Designing a minibinder against the KH domain of ribosomal protein uS3c

The starting design was a 94-residue helical minibinder, set against the type-2 KH domain of small ribosomal subunit protein uS3c from Rhodomonas salina. Its first and second helices lay along a helical stretch of the target, while its fourth also reached the target's strands. All structures and binding effects described here came from computer models, with nothing measured.

The target sequence: IRNYVKVNLSSAGISKVEIHRKSDQVELEIHTSRPGIIVGRSGSGIDTIKEDLRKIINKNNQIRINVTELK

The starting design: SRGIRLEILREILGVLDRYEEKVKNDPGKAEFLAIVRVMKSVMREARESVRRGNYEGLLESAARKIRNAPGISDELKPHVIAFAIITIDLVLAQ

Modelled complex:
Amino acid sequence: IRNYVKVNLSSAGISKVEIHRKSDQVELEIHTSRPGIIVGRSGSGIDTIKEDLRKIINKNNQIRINVTELK
Amino acid sequence: SRGIRLEILREILGVLDRYEEKVKNDPGKAEFLAIVRVMKSVMREARESVRRGNYEGLLESAARKIRNAPGISDELKPHVIAFAIITIDLVLAQ
């Protein structure tokens, strides 16, 4: 299990990103005070790119993204 | 594995290339084009980091490129940064 703590991510409200590699899947746990930035924002055009890129990544492994809100 | 990571990055860059081609001459999509272009730059750097096996400073460089990118509103930049970082982390987890 590997943890990434990124100071430069603070502008997006992300305090920690954890990656848990399991036998046939990768689980990304994102700890954030601003979960709306992670979940996405309709109408910006970014959502289309996100969906296409997520399909590429998921094709090679099962990927699960869990967002944990910091209070 | 490095090979899987490089294949994923090649496909990501292919998608971004297609988006850029689709909108490069559309003045109503200038901000979207700017996002696509900075994402291409970020993903190319990630590809080089994978090739070298050295990821030091990669996420910081990605955030900096997006923060400094012309044509993207300051409101949207945190969304683009978060997206880039998550994508790189998922690729590196492969």
């Amino acid at each position: 299990i590997r943890n990434y703590v990124k100071v430069n991510l603070s502008s997006a409200g992300i305090s920690k990103v954890e990656i848990h590699r399991k036998s046939d899947q990768v689980e990304l746990e994102i700890h954030t005070s601003r979960p709306g930035i992670i979940v996405g924002r309709s109408g910006s055009g970014i959502d289309t790119i996100k969906e296409d890129l997520r399909k590429i990544i998921n094709k090679n492994n099962q990927i699960r993204i869990n967002v944990t809100e910091l209070k | 594995s490095r090979g899987i990571r490089l294949e994923i990055l090649r496909e990501i860059l292919g998608v971004l290339d297609r988006y850029e081609e689709k909108v490069k001459n559309d003045p109503g999509k200038a901000e979207f084009l700017a996002i696509v272009r900075v994402m291409k730059s970020v993903m190319r750097e990630a590809r080089e980091s994978v090739r070298r096996g050295n990821y030091e400073g990669l996420l910081e460089s990605a955030a900096r490129k997006i923060r400094n990118a012309p044509g993207i509103s300051d409101e949207l930049k945190p969304h683009v940064i978060a997206f880039a970082i998550i994508t790189i982390d998922l690729v590196l987890a492969q």

On the binder's first helix, E11 paired with target K59, I12 and V15 rested on target L53 and I56, and Y19 hydrogen-bonded to target D52. On its fourth, F83, I86 and L90 met a largely hydrophobic surface, and just beyond them Q94 hydrogen-bonded to target N61.

In the first step the binder was modified through I12L/Y19V, and its predicted affinity fell. I12 had lain against target L53 and I56, and Y19 against target T48, I49 and D52. Valine has neither tyrosine's reach nor its hydroxyl, but the variant could not be placed reliably, so the cause stayed open.

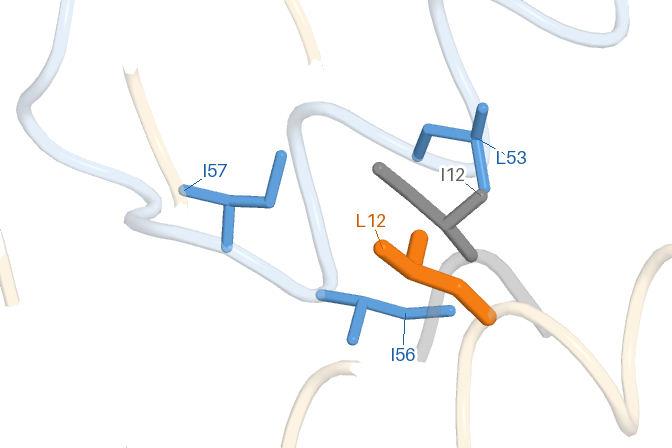
I12L beside target L53, I56 and I57, with the old side chain in gray, the new one in orange and target residues in blue. Dashes in these pictures mark polar contacts in a single prediction; the description keeps to bonds found in a majority of the models.

Next came D89S, on the fourth helix, a large predicted improvement on the running best. The aspartate had pressed against target I19, whereas the serine settled against target L28. Burying a charge among greasy side chains is costly, and a small neutral residue probably relieved that cost. Farther along, the binder gave up its contacts with target R41 and picked up target S42 and S44. This became the running best.

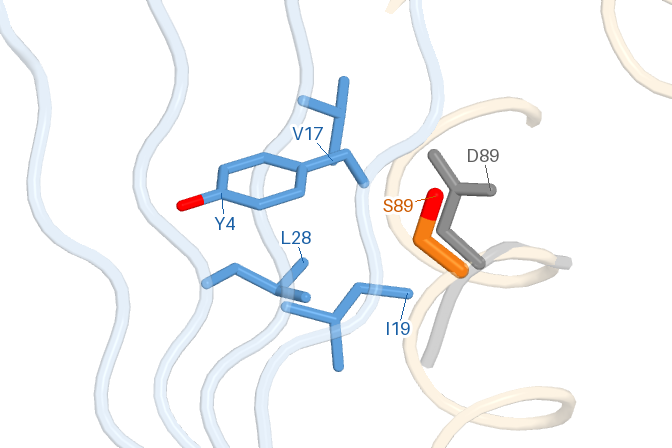
D89S with target Y4, V17, I19 and L28.

With L16W/I85V, the modeled interaction was undermined. The tryptophan, on the first helix, leaned on target I49, which leucine had only grazed. The shorter valine, on the fourth, kept target I14 but lost target L9. Either the added bulk or the lost coverage could have been responsible.

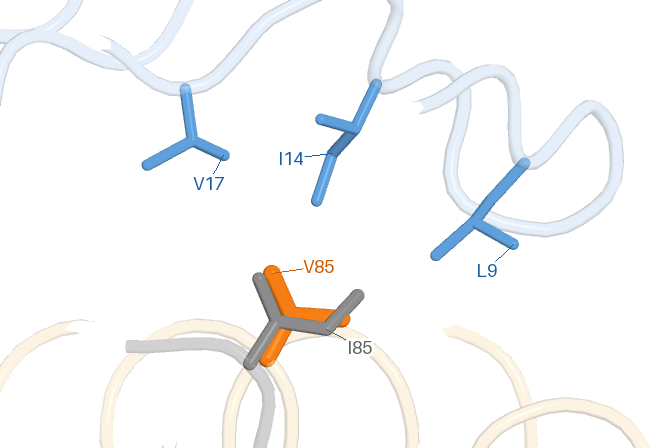
I85V with target L9, I14 and V17.

We then come to I85Y/Q94G, which appeared in the model to impair binding. Tyrosine touched target L9 and I14, just as isoleucine had, while glycine at the binder's tip lost the hydrogen bond to target N61. That bond was the visible loss, although the ring may also have fitted less well.

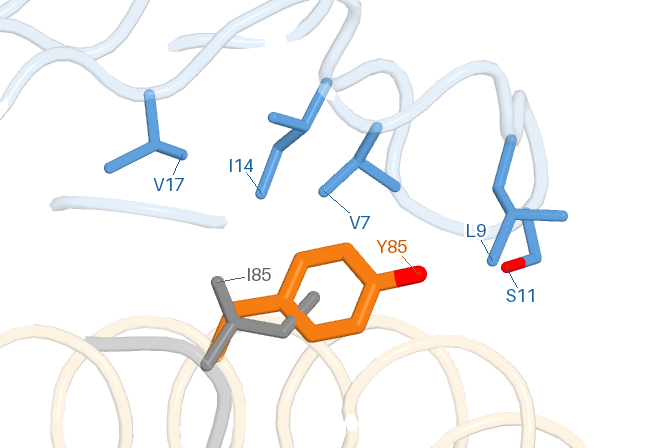
I85Y with target V7, L9, S11, I14 and V17.

Under F32I/L76V, predicted affinity held steady. On the second helix, isoleucine kept target G45 but fell short of target I49, and on the fourth, valine still met target S44. Smaller side chains seemed tolerable here, but the pair was not kept.

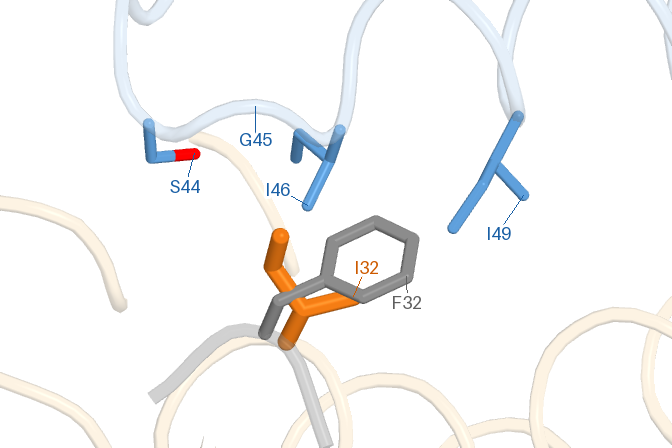
F32I with target S44, G45, I46 and I49.

The single substitution I35Q brought no real predicted change from the running best. By now this second-helix isoleucine only brushed target I46, and glutamine brushed target S44 and I46. So loose a contact presumably had room for a polar group. The isoleucine stayed.

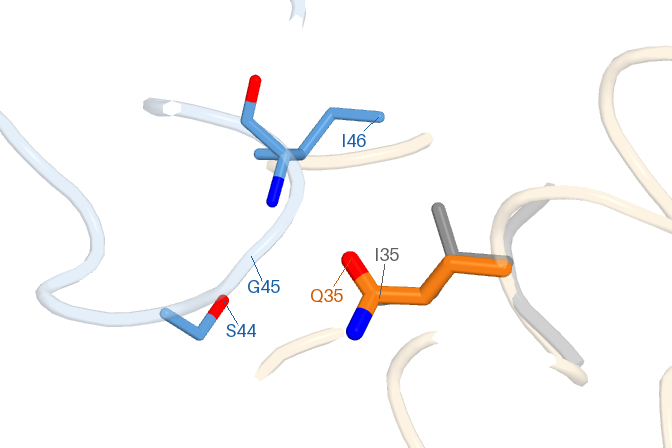
I35Q with target S44, G45 and I46.

With Y19D/I86F, the computed interaction was severely undermined, and no dependable arrangement emerged. Aspartate put an acid where tyrosine had bonded to the acidic target D52, and phenylalanine put a rigid ring where isoleucine had fitted against target I30. Repulsion and crowding are both plausible explanations.

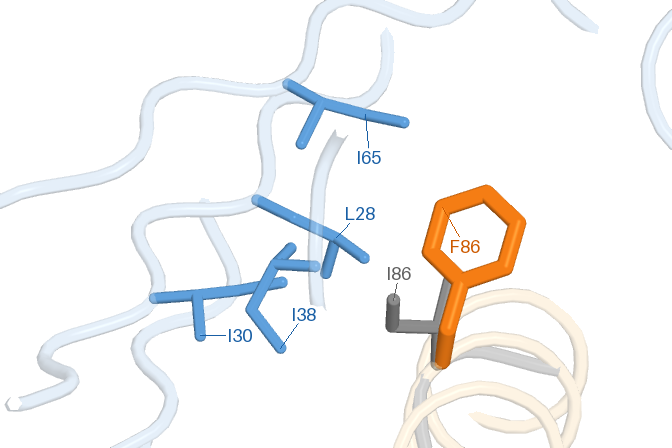
I86F with target L28, I30, I38 and I65.

The following step modeled I35Y/E60H, and it appeared to weaken binding. Tyrosine reached target I46 and I49. On the third helix, histidine replaced a barely engaged glutamate, bonding to the backbone of target N8 and touching target L9. Binder F83 lost target I49 and binder L76 moved from target S44 to I46, so the new contacts may have come at their neighbors' expense.

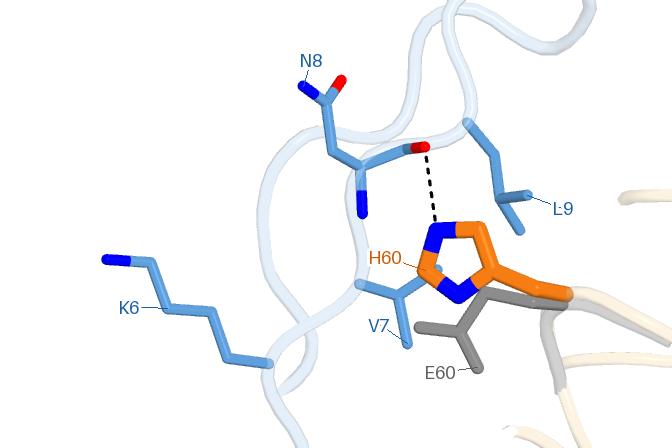
E60H with target K6, V7, N8 and L9.

After E11R, the expected affinity stayed about level. Arginine still lay on target I56, but the salt bridge to target K59 gave way to two positive charges side by side. That bridge was apparently worth little, as is common near water. The glutamate was retained.

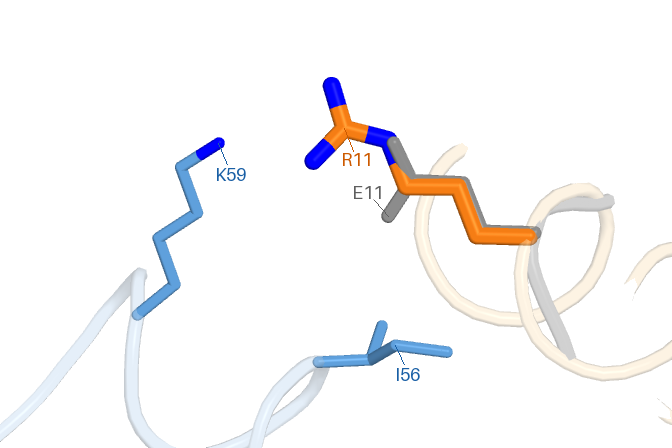
E11R with target I56 and K59.

Then came H79I/A82L/F83M, all on the fourth helix, and a large predicted regression. Isoleucine kept target I37 but traded target S42 for I46. Leucine pressed on target I14 and I38, which alanine had scarcely reached, and methionine lost phenylalanine's contact with target L53. Extra bulk at 82 or lost polarity at 79 may have disturbed the helix's seating, though neither was tried alone.

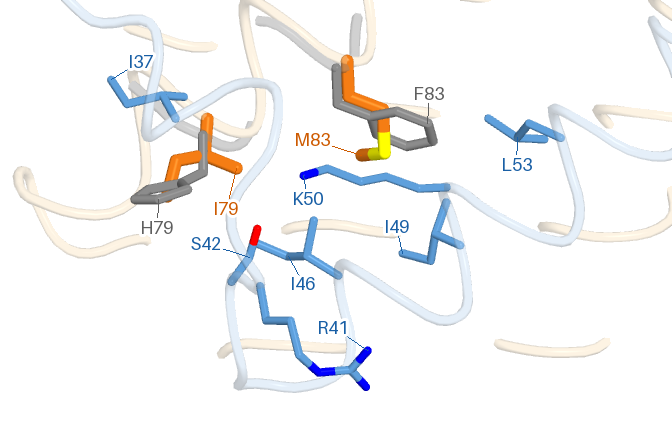
H79I and F83M with target I37, R41, S42, I46, I49, K50 and L53.

With Y19E/Q94A, the predicted interaction weakened. Glutamate kept target I49, lost target T48 and faced target D52 with a like charge in place of a hydrogen bond. Alanine could not bond to target N61 as glutamine had. Both ends of the interface thus lost a polar link.

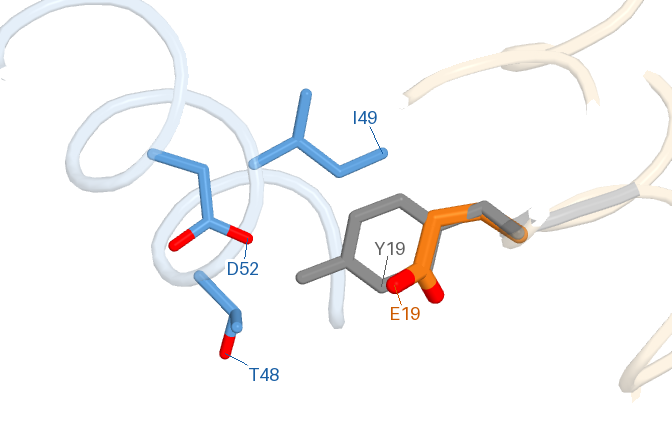
Y19E with target T48, I49 and D52.

The next pair, I12M/Q94Y, appeared to leave modeled binding unaffected. Methionine kept target L53 and I56 and added I57. Tyrosine exchanged glutamine's hydrogen bond for bonds to the backbone of target I57 and N61, and lay against that turn. The richer contacts did not explain the flat result, and neither substitution was kept.

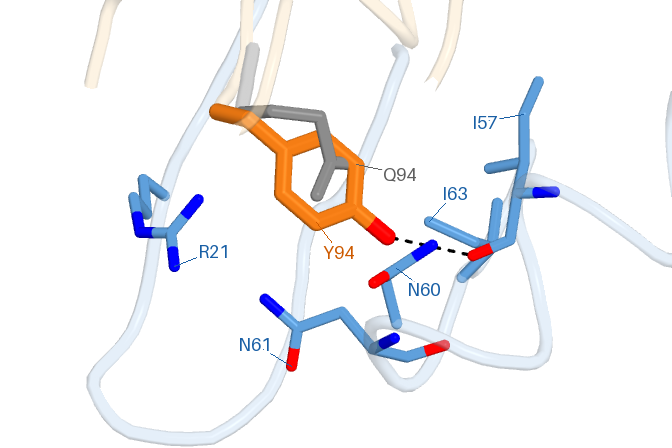
Q94Y with target R21, I57, N60, N61 and I63.

Through I8V/L76K, predicted affinity rose. Position 8, on the first helix, only skimmed the target before and after. Lysine kept leucine's contact with target S44 and added a hydrogen bond to the backbone of target S42, while binder E31 and H79 gained bonds to target S44 and S42, respectively. This small, polar loop seemed to suit polar partners. Both substitutions went forward.

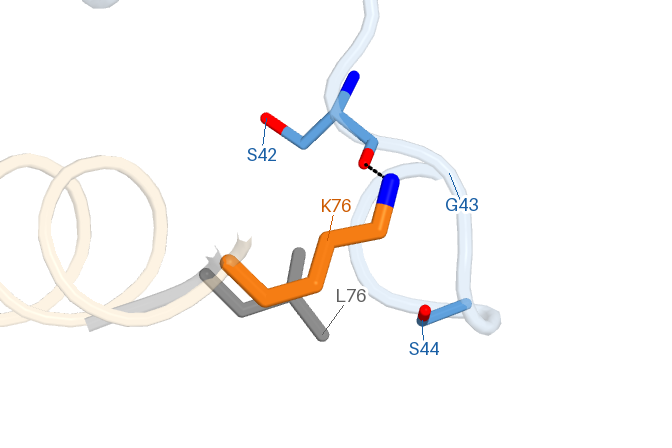
L76K with target S42, G43 and S44.

For E11Y/I35T, the prediction was a steep regression from the running best. Tyrosine kept target I56 without the salt bridge, and threonine loosened what had become a firm contact with target I46. Binder E31 and K76 also lost their hydrogen bonds to the loop. Since E11R and I35Q had been tolerated earlier, this wider disturbance may have mattered more than the lost bridge.

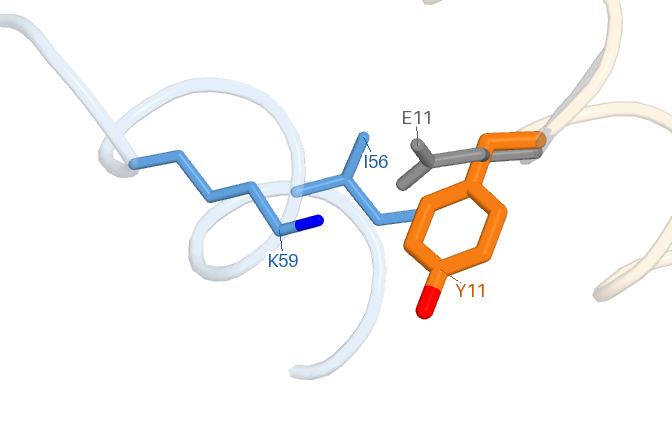
E11Y with target I56 and K59.

With A63V/F83L/L90D, the computed interaction was reinforced. Valine on the third helix made no lasting contact, and leucine at 83 kept target I49 and K50 while releasing I46 and L53. Aspartate at 90 gave up target L28 and I63, kept I57 and formed a salt bridge with target R54. Unlike the former D89, this acid had a positive partner, which may explain the gain. All three were carried forward.

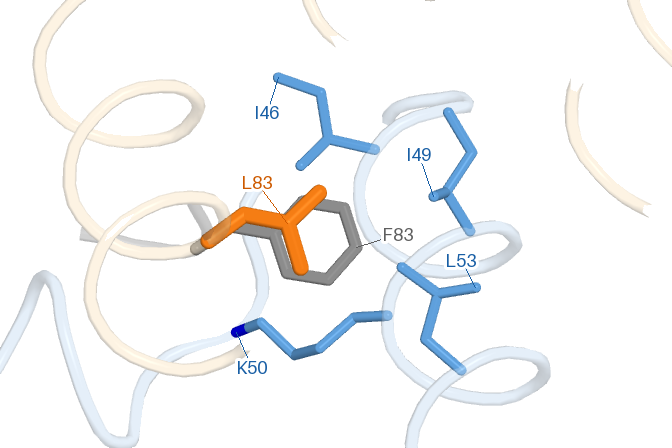
F83L with target I46, I49, K50 and L53.

What was modeled next was E11Y/K76L/I86W, and it appeared to impair binding badly, leaving no trustworthy placement. It removed the charge facing target K59 and the lysine at the target's serine loop, and it put tryptophan where isoleucine had nestled against target I30 and I38. Both aromatics tried at 86 had now accompanied large losses, which suggested a tight space without proving it.

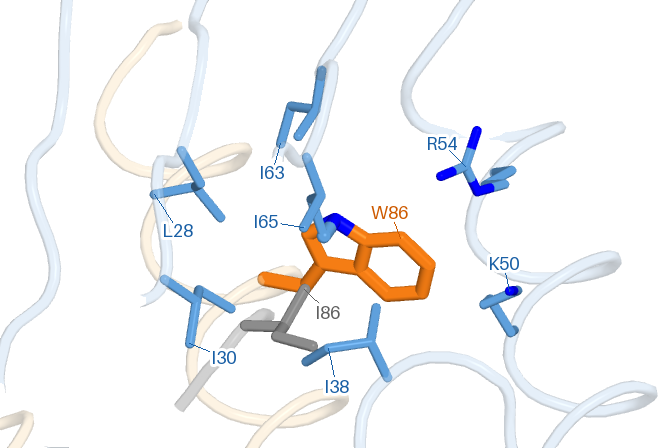
I86W with target L28, I30, I38, K50, R54, I63 and I65.

With R5E/I81Q, expected affinity climbed. The first-helix arginine had sat near target R21, and glutamate removed that repulsion without making a steady contact itself. On the fourth helix, glutamine traded isoleucine's contact with target A12 for hydrogen bonds to target S11, including its backbone. Either change could have helped, and both joined the running best.

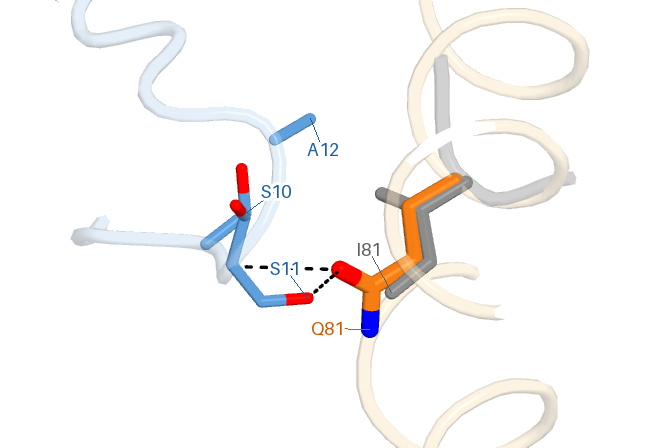
I81Q with target S10, S11 and A12.

L83V, on its own, was a predicted regression. Valine kept target K50 but lost I49, and binder E31 and K76 lost their bonds to the serine loop. Phenylalanine and leucine had both reached target I49, so valine was probably too short. Leucine stayed.

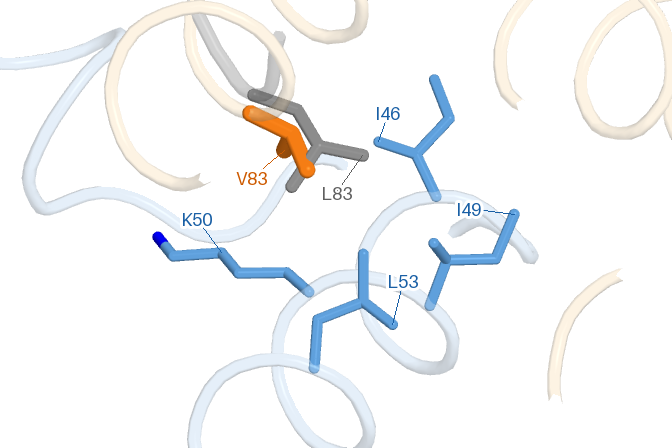
L83V with target I46, I49, K50 and L53.

The best design overall therefore carried R5E/I8V/A63V/L76K/I81Q/F83L/D89S/L90D. It was predicted to bind far better than the start, with a confidently modeled interface.

The final design: SRGIELEVLREILGVLDRYEEKVKNDPGKAEFLAIVRVMKSVMREARESVRRGNYEGLLESAVRKIRNAPGISDEKKPHVQALAIITISDVLAQ

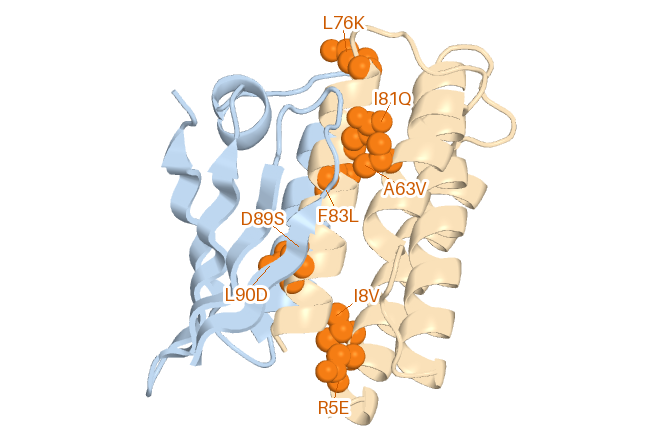
The whole final complex, with the target in pale blue, the binder in pale orange and side chains that differ from the start as orange spheres.

What, then, does this target want? The predictions favor a fourth helix with moderately sized hydrophobic side chains at its center: leucine at 83 on target I49 and K50, and isoleucines at 85 and 86 on target V7, I14, I30 and I38. They favor small, neutral serine at 89, against the target's hydrophobic strands. Around this center they favor polar partners, with binder E31, K76 and H79 at target S42 and S44, Q81 at target S11, D90 at target R54, and a hydrogen-bonding residue at 94 near target N61. On the first helix, they favor a hydrophobic residue at 12 and tyrosine at 19.

The clearest things to avoid, each shown by a single substitution, are aspartate at 89 and a side chain as short as valine at 83. On the less certain evidence of combined substitutions, the predictions also discourage aromatics at 86, extra bulk at 82, an acid facing target D52 and a positive charge beside target R21.